Mutating a Minibinder Against a Steinernema Ferroxidase

The target was a ferroxidase from Steinernema, or possibly one domain of it.

Target sequence: MLAATSRLVLRAVQPTLLRSSASAGPSRAYSIATSTDKPTVIQFEKQCEDSLHRITDYLDTFPEWLDCHTEFDINFAMGVITAKISPEVGTYVINKQSPNLQIWLSSPKSGPKRYDLVGNKWVYSHDNVSLDELLTKELRSIYKTDKIDFTEHI

Starting binder sequence: QFDFFDDMDEEEQLEMLKFILIHAIIQYASSRTGLSASEIFLRAFQAFKKLTSAEDVEKAAEELKEEFAKQ

Computed backbone of the complex, before any changes:
């Protein structure tokens, strides 16, 4: 068990072999809207703190209207949310990553994700799924309800 | 596809390893101790924060799991 956990983590951090290559500049004209939308540090910090507070506040309401496990526990401190759903489901960890201007998520259901701020949404570029979409989908599945919706709580 | 790390430099990859290992420790220890997930996170974060190699982080993670197993 402990050894198996170590192997999974080692595999996850093995560097991809050198990716020297991506030749630049295919003939297609660059989309003007695509490559310049990185937030300022100040914009990132404010939006990230606001988002983490909204996520926390919404999760904190769940015992009032959902059948939550007795060990359900939400905590937000120092830029980190820990959201224990139950011993069986596990704990979501959502962490501010200021050096990268990102939010990092470790989902007990779907693993790690990295989110960039795009407009007013946190989007994982590898699958184009936003953080609110992922949390909505996974928690709806866990609680077997369509009433959960993180769209206004991100 | 395993390109999750493709756009990360070595320092970022180490920080992501720390993040993934903290999550694994939370899952392991949460049902074996009376500690909250946030307390486990904080203990692991403090143990890892000055470490600069993947080997040292993995060693520290195993030591923490052993400590939590004694609870």
């Amino acid at each position: 068990m402990l050894a198996a956990t170590s192997r999974l983590v080692l595999r996850a951090v093995q560097p991809t072999l050198l990716r020297s290559s991506a030749s630049a500049g295919p003939s297609r004209a660059y989309s003007i809207a695509t490559s310049t939308d990185k937030p300022t540090v100040i914009q990132f910090e404010k939006q990230c703190e606001d988002s983490l507070h909204r996520i926390t506040d919404y999760l904190d309401t769940f015992p009032e209207w959902l059948d939550c496990h007795t060990e359900f526990d939400i905590n937000f401190a120092m830029g980190v949310i820990t959201a224990k759903i139950s011993p069986e489901v596990g704990t979501y960890v959502i962490n501010k990553q200021s050096p990268n201007l990102q939010i990092w998520l470790s989902s007990p259901k779907s693993g790690p994700k990295r989110y960039d701020l795009v407009g007013n949404k946190w989007v994982y570029s590898h699958d184009n799924v936003s953080l609110d979409e992922l949390l909505t989908k996974e928690l709806r599945s866990i609680y077997k309800t369509d009433k959960i919706d993180f769209t206004e709580h991100i | 596809q395993f390109d999750f790390f493709d756009d990360m430099d070595e320092e970022e990859q180490l920080e992501m390893l720390k993040f993934i290992l903290i999550h694994a420790i939370i899952q392991y220890a949460s049902s074996r101790t009376g500690l909250s997930a946030s307390e486990i996170f904080l203990r692991a974060f403090q143990a890892f924060k000055k470490l600069t190699s993947a080997e040292d982080v993995e060693k520290a993670a195993e030591e923490l799991k052993e400590e939590f197993a004694k609870q």

Every structure and outcome here was predicted by computer, and none was measured.

The first variant changed the binder's opening loop with Asp6Glu and Asp7Gly, a pair predicted to be harmless but no improvement. Gly7 gave up the salt bridge to the target's Arg114, while Glu6 gained a backbone hydrogen bond to that arginine, so loss and gain may have canceled. The starting design remained the template, meaning the best design so far.

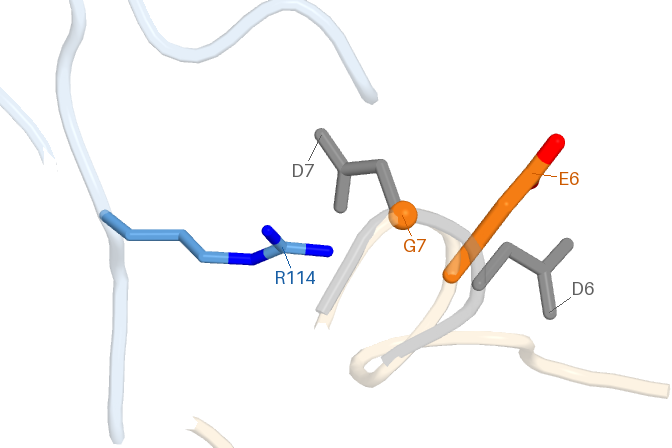
Asp6Glu and Asp7Gly near Arg114, with old side chains in gray, new ones in orange and target residues in blue. Dashes in these pictures mark polar contacts in a single prediction; the discussion ignores those that don't recur across predictions.

Glu12Ser, in the first helix, was computed to be favorable. The glutamate had rested against the target's Asn100 and hydrogen-bonded to it. Serine kept only the bond, and the binder shifted, suggesting that a small polar group let the helix sit more comfortably. This variant became the template.

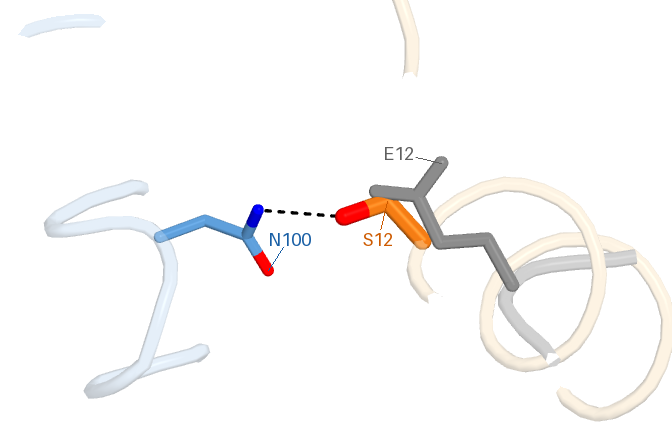
Glu12Ser beside the target's Asn100.

Glu10Gln and Glu15Met, on the same helix, were predicted to be very harmful together. Glu10 had no lasting contact, whereas Glu15 had lain against the target's Trp104. With both charges gone, the binder could not be placed reliably, and the pair could not show which mutation was responsible.

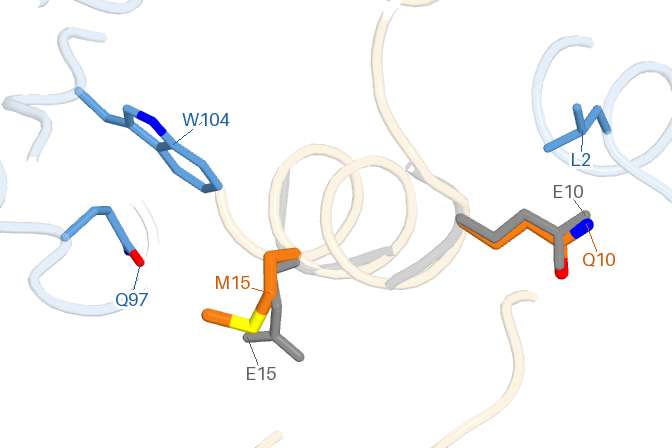
Glu10Gln and Glu15Met laid onto the earlier pose, with the target's Leu2, Gln97 and Trp104.

Phe4Lys with Phe19Met was computed to be strongly unfavorable. In the opening loop, Phe4 had touched the target's Pro112, Lys113, Arg114 and Tyr124. In the first helix, Phe19 had covered the target's strands at Val93, Asn95, Trp104, Leu105 and Ser106. No dependable binding arrangement emerged, perhaps because both rings were lost, or because the new lysine faced positive charges.

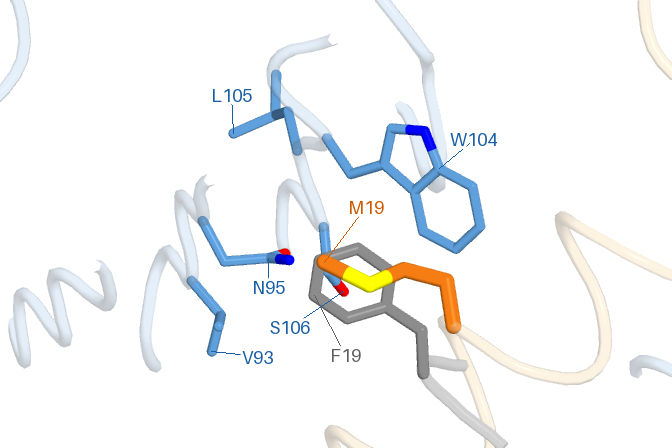
Phe19Met with the target's Val93, Asn95, Trp104, Leu105 and Ser106.

For Phe41Val with Leu51Ala, the prediction was severe harm. Phe41, in the second helix, had sat on the target's Val80 and Val93, while the shorter valine only grazed Val80 and Thr82. Loop position 51 made no stable contact in either form, so any effect there was presumably indirect.

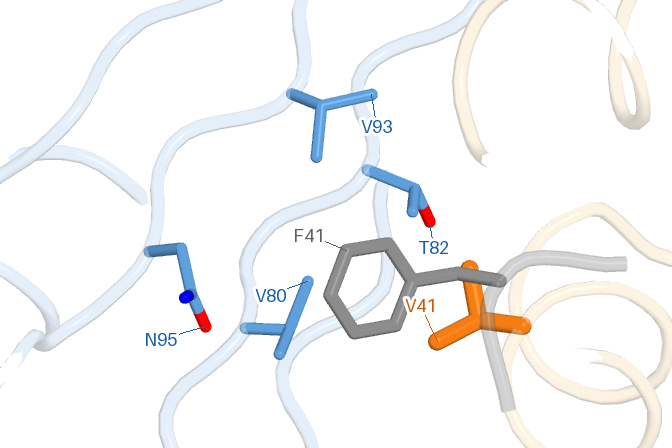
Phe41Val near the target's Val80, Thr82, Val93 and Asn95.

Glu15Leu on its own was computed to be highly unfavorable. Leucine might seem a natural partner for the target's Trp104, yet the model could no longer settle on a complex. This suggested that the glutamate's charge or polar tip mattered.

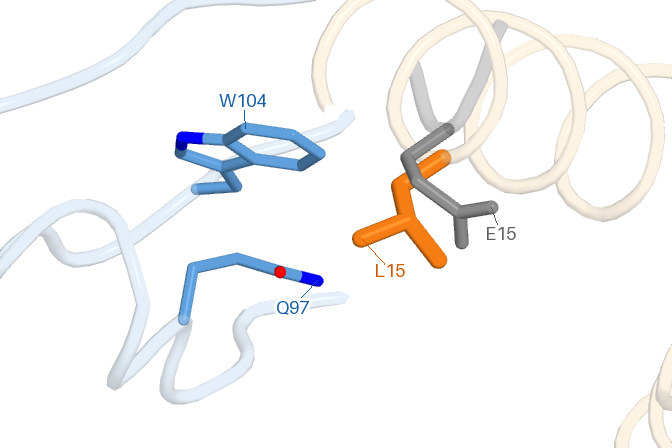
Glu15Leu with the target's Gln97 and Trp104.

Gln27Glu, farther along the first helix, was predicted to be helpful. In the template, glutamine only brushed the target's Gly90 and Thr91. Glutamate settled against both and hydrogen-bonded to the backbone of Thr91, plausibly because a carboxylate is a good acceptor for an exposed backbone NH. The template now carried Ser12 and Glu27.

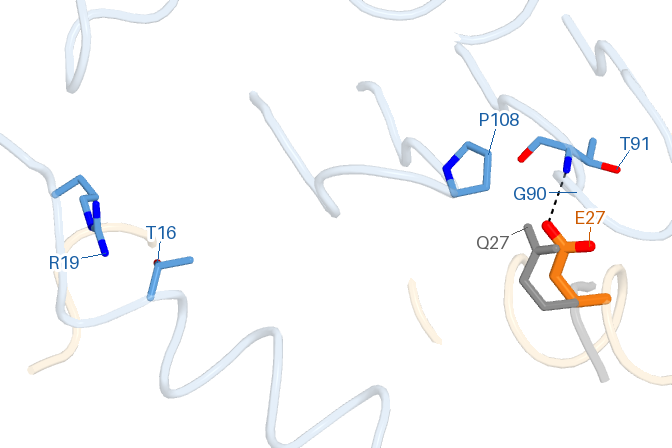
Gln27Glu with the target's Thr16, Arg19, Gly90, Thr91 and Pro108.

Phe19Tyr was computed to be very unfavorable. The ring kept its neighbors, and the tyrosine added hydrogen bonds to the target's Asn95 and to the backbone of Val93, Trp104 and Ser106. But the binder moved, its Phe4 stopped lying against the target's Lys113 and Arg114, and its Asp7 lost the salt bridge. Burying a hydroxyl means stripping it of water and making room for it, which may have cost more than the new bonds repaid.

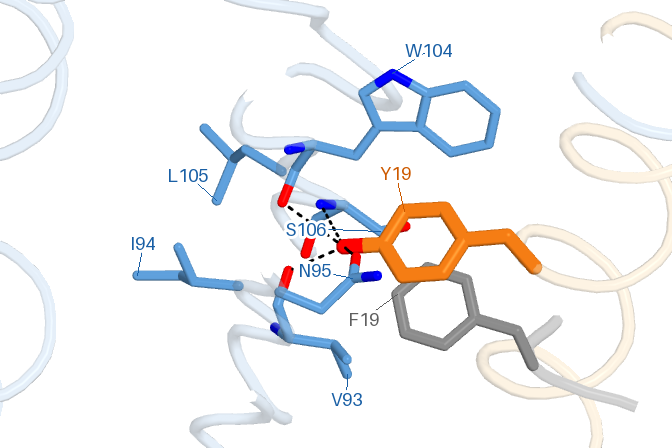
Phe19Tyr among the target's Val93, Asn95, Trp104 and Ser106.

The next variant combined Glu27Gln with Ser38Met and was predicted to be neutral. Gln27 kept the hydrogen bond but lay less closely against the target's Thr91. In the second helix, Ser38 had touched the target's Asn75, and methionine extended that reach to Phe76, Ala77, Val80 and Thr82. A gain here may have offset the reversal at position 27. The template stood.

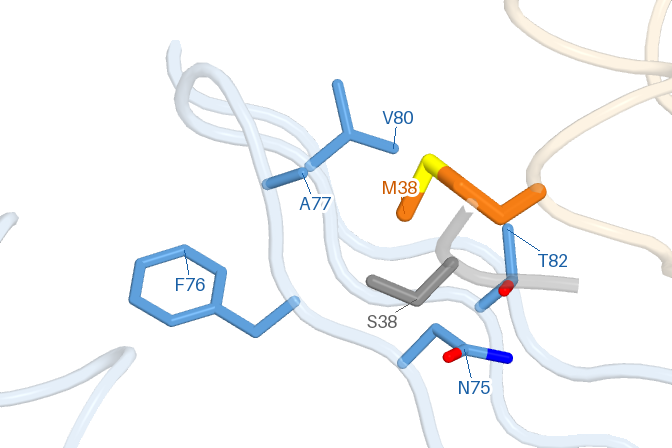
Ser38Met with the target's Asn75, Phe76, Ala77, Val80 and Thr82.

Ser38Arg was computed to be neither favorable nor unfavorable, and was left behind. Arginine reached the target's Asn75 and Ala77 but lost the serine's backbone hydrogen bond to Thr82. A long, charged side chain apparently offered no net gain on this uncharged patch.

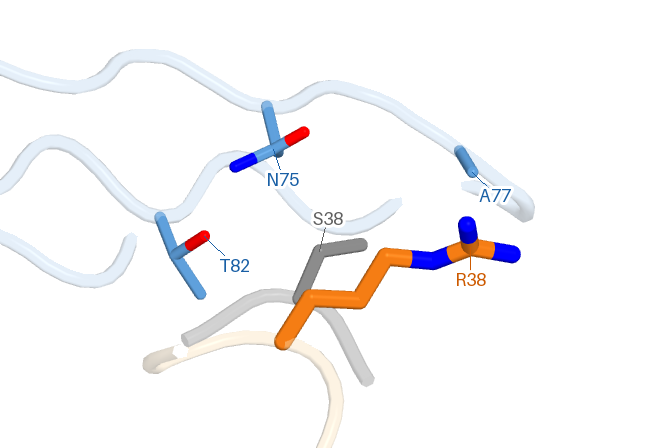
Ser38Arg near the target's Asn75, Ala77 and Thr82.

Glu15Trp was predicted to do great harm. An aromatic ring could in principle stack on the target's Trp104, but the binder again had no trustworthy placement. Methionine, leucine and tryptophan all lacked the glutamate's charge, a possible common cause, although the contact with Trp104 did not explain such sensitivity.

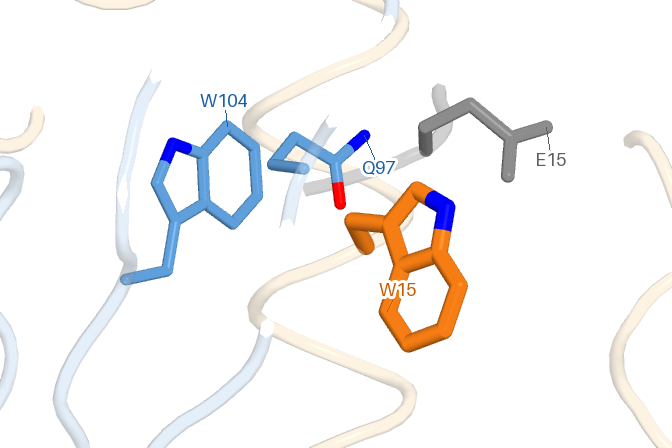
Glu15Trp with the target's Gln97 and Trp104.

Phe41Val, this time alone, was computed to be unfavorable. Valine still met the target's Val80 but fell short of Val93, and the binder's Ser38 came away from the target's Asn75. The large ring seemed necessary to span this hydrophobic surface.

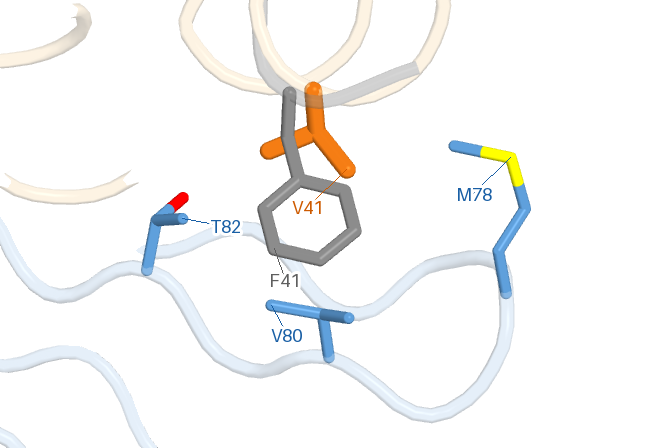
Phe41Val with the target's Met78, Val80 and Thr82, the old binder laid onto the new pose.

Phe4Leu together with Ser38Met was predicted to be helpful. Leu4 let go of the target's Tyr124 but kept Pro112, Lys113 and the backbone hydrogen bond to Arg114, and the binder's Asp6 gained a backbone bond to that arginine too. Met38 again spread across the target's Asn75, Phe76, Ala77, Val80 and Thr82. Broader coverage and a resettled loop were both plausible reasons, since neither mutation was tested alone. Both entered the template.

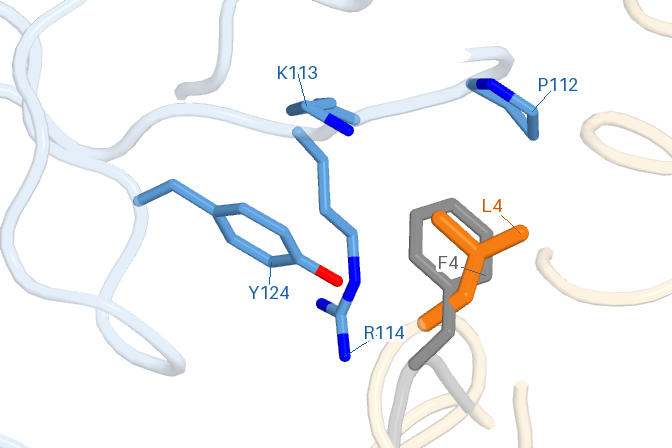
Phe4Leu with the target's Pro112, Lys113, Arg114 and Tyr124, the old binder laid onto the new pose.

Ile20Val, in the first helix, was predicted to be harmless, without earning a place in the template. Valine kept the contact with the target's Pro112 and also touched Val9. Either branched hydrophobic side chain appeared to suffice.

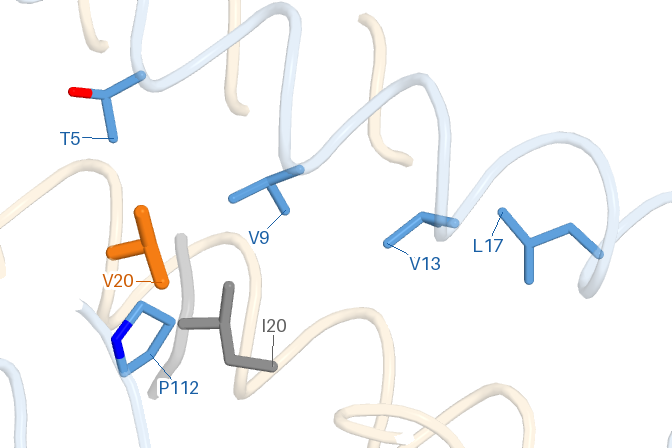
Ile20Val near the target's Val9, Val13 and Pro112.

Leu42Met, in the second helix, was computed to make little difference and was not kept. Both side chains leaned on the target's Met78, as might be expected of nonpolar groups of similar size.

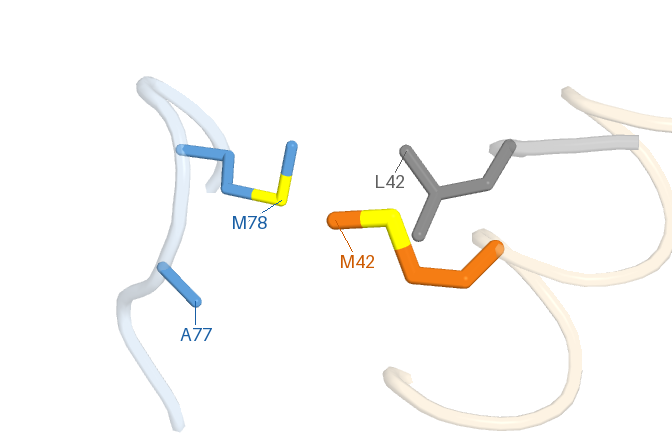
Leu42Met beside the target's Ala77 and Met78.

The prediction for Ser30Gln was also neutral. From the first helix, serine had scarcely reached the target's Lys84, whereas glutamine lay against it and hydrogen-bonded to Thr91. Such polar contacts compete with water, which may explain why they brought no advantage. Serine stayed.

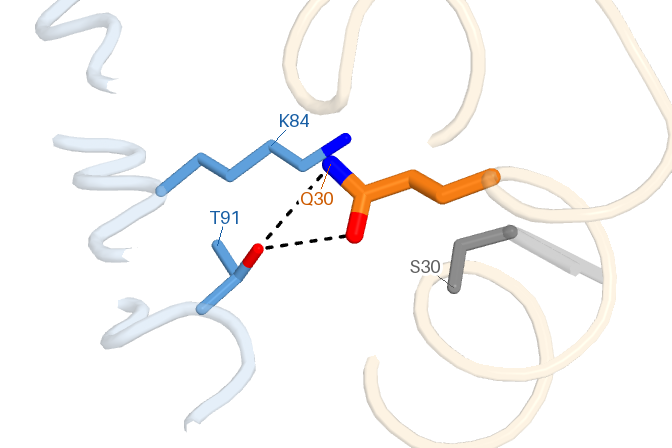
Ser30Gln with the target's Lys84 and Thr91.

Leu21Lys was predicted to be harmless and left the template unchanged. Although it lay in the first helix, this position had no persistent contact with the target before or after, which probably left room for a charge.

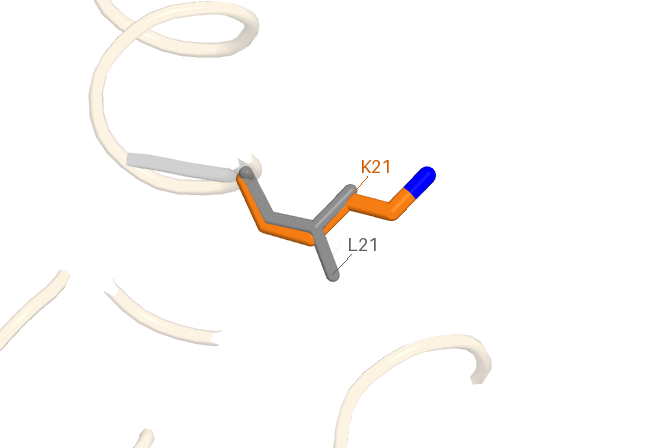
Leu21Lys, with the old binder laid onto the new pose and no target residue close enough to draw.

Phe19Met with Glu27Met was computed to be unfavorable. Met19 retained only the target's Trp104 from the ring's broad footprint, and Met27 could not keep the hydrogen bond to Thr91. The binder's His23 also lost its bond to the target's Ser106. Either mutation could have contributed, and both were dropped.

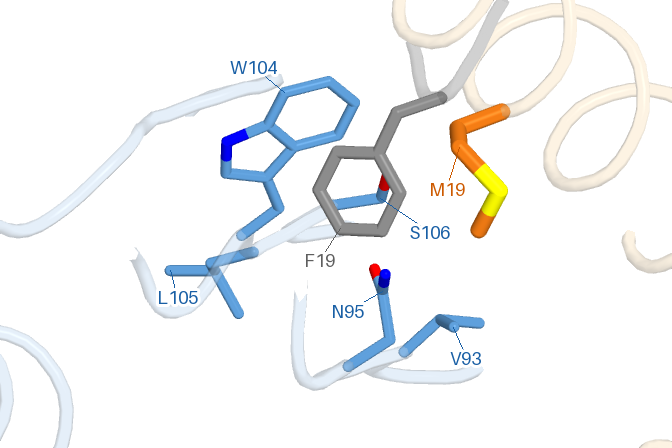
Phe19Met against the target's Val93, Asn95, Trp104, Leu105 and Ser106.

Met16Phe, in the first helix, was predicted to be neutral and was not adopted. The ring kept the methionine's contacts with the target's Trp104 and Arg114 and added Pro112. The binder's Asp6 gained a salt bridge to Arg114 and a hydrogen bond to His126, while its Leu4 slipped off Lys113. The extra bulk seemed to rearrange the interface without improving it.

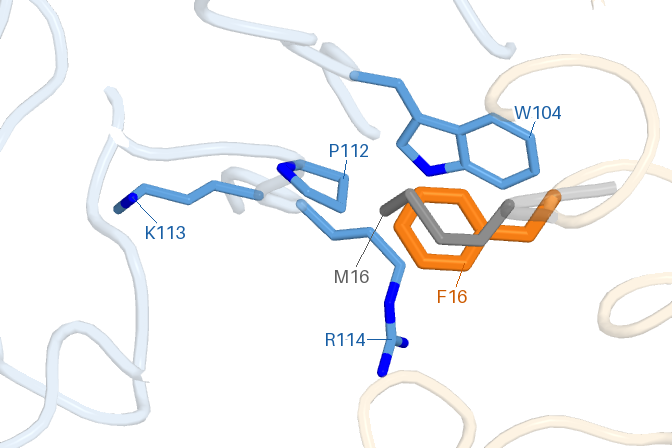
Met16Phe with the target's Trp104, Pro112, Lys113 and Arg114.

The best design overall therefore carried Phe4Leu, Glu12Ser, Gln27Glu and Ser38Met. Its interface was modelled with confidence, and it was computed to be far more favorable than the start.

Final binder sequence: QFDLFDDMDEESQLEMLKFILIHAIIEYASSRTGLSAMEIFLRAFQAFKKLTSAEDVEKAAEELKEEFAKQ

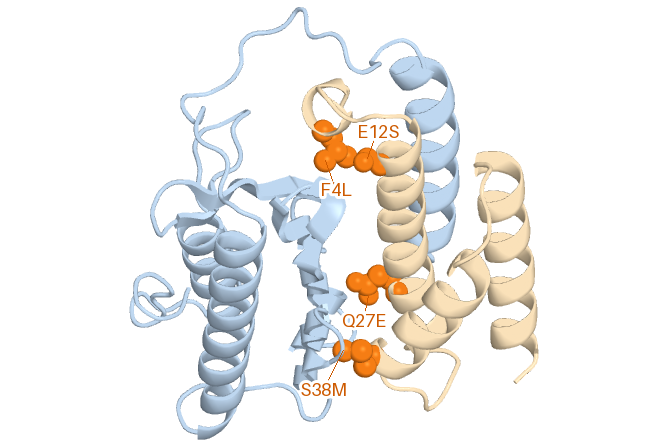
The final complex, with the target in pale blue, the binder in pale orange and the mutated side chains as orange spheres.

For this target, the predictions favor a hydrophobic center with polar contacts around it. The binder's Phe19 covers the target's strands around Val93 and Trp104, and its Phe41 spans Val80 and Val93. Nonpolar side chains at binder positions 16, 20 and 42 support them, with some latitude in shape. Leu4 beside the target's Pro112 and Met38 over the patch from Asn75 to Thr82 are favored as a pair.

Among the binder's polar residues, the predictions favor Glu15 beside the target's Trp104, a small Ser12 at Asn100, and Glu27 at the backbone of Thr91. His23, never mutated, bonds to the target's Thr91 and Ser106, and the binder's opening loop holds Arg114 through backbone hydrogen bonds. The changes to avoid are a hydrophobic residue at position 15, a hydroxyl on the ring at 19, a small side chain at 41, and probably any loss of the ring at 19. Added contacts alone did not guarantee better predicted binding.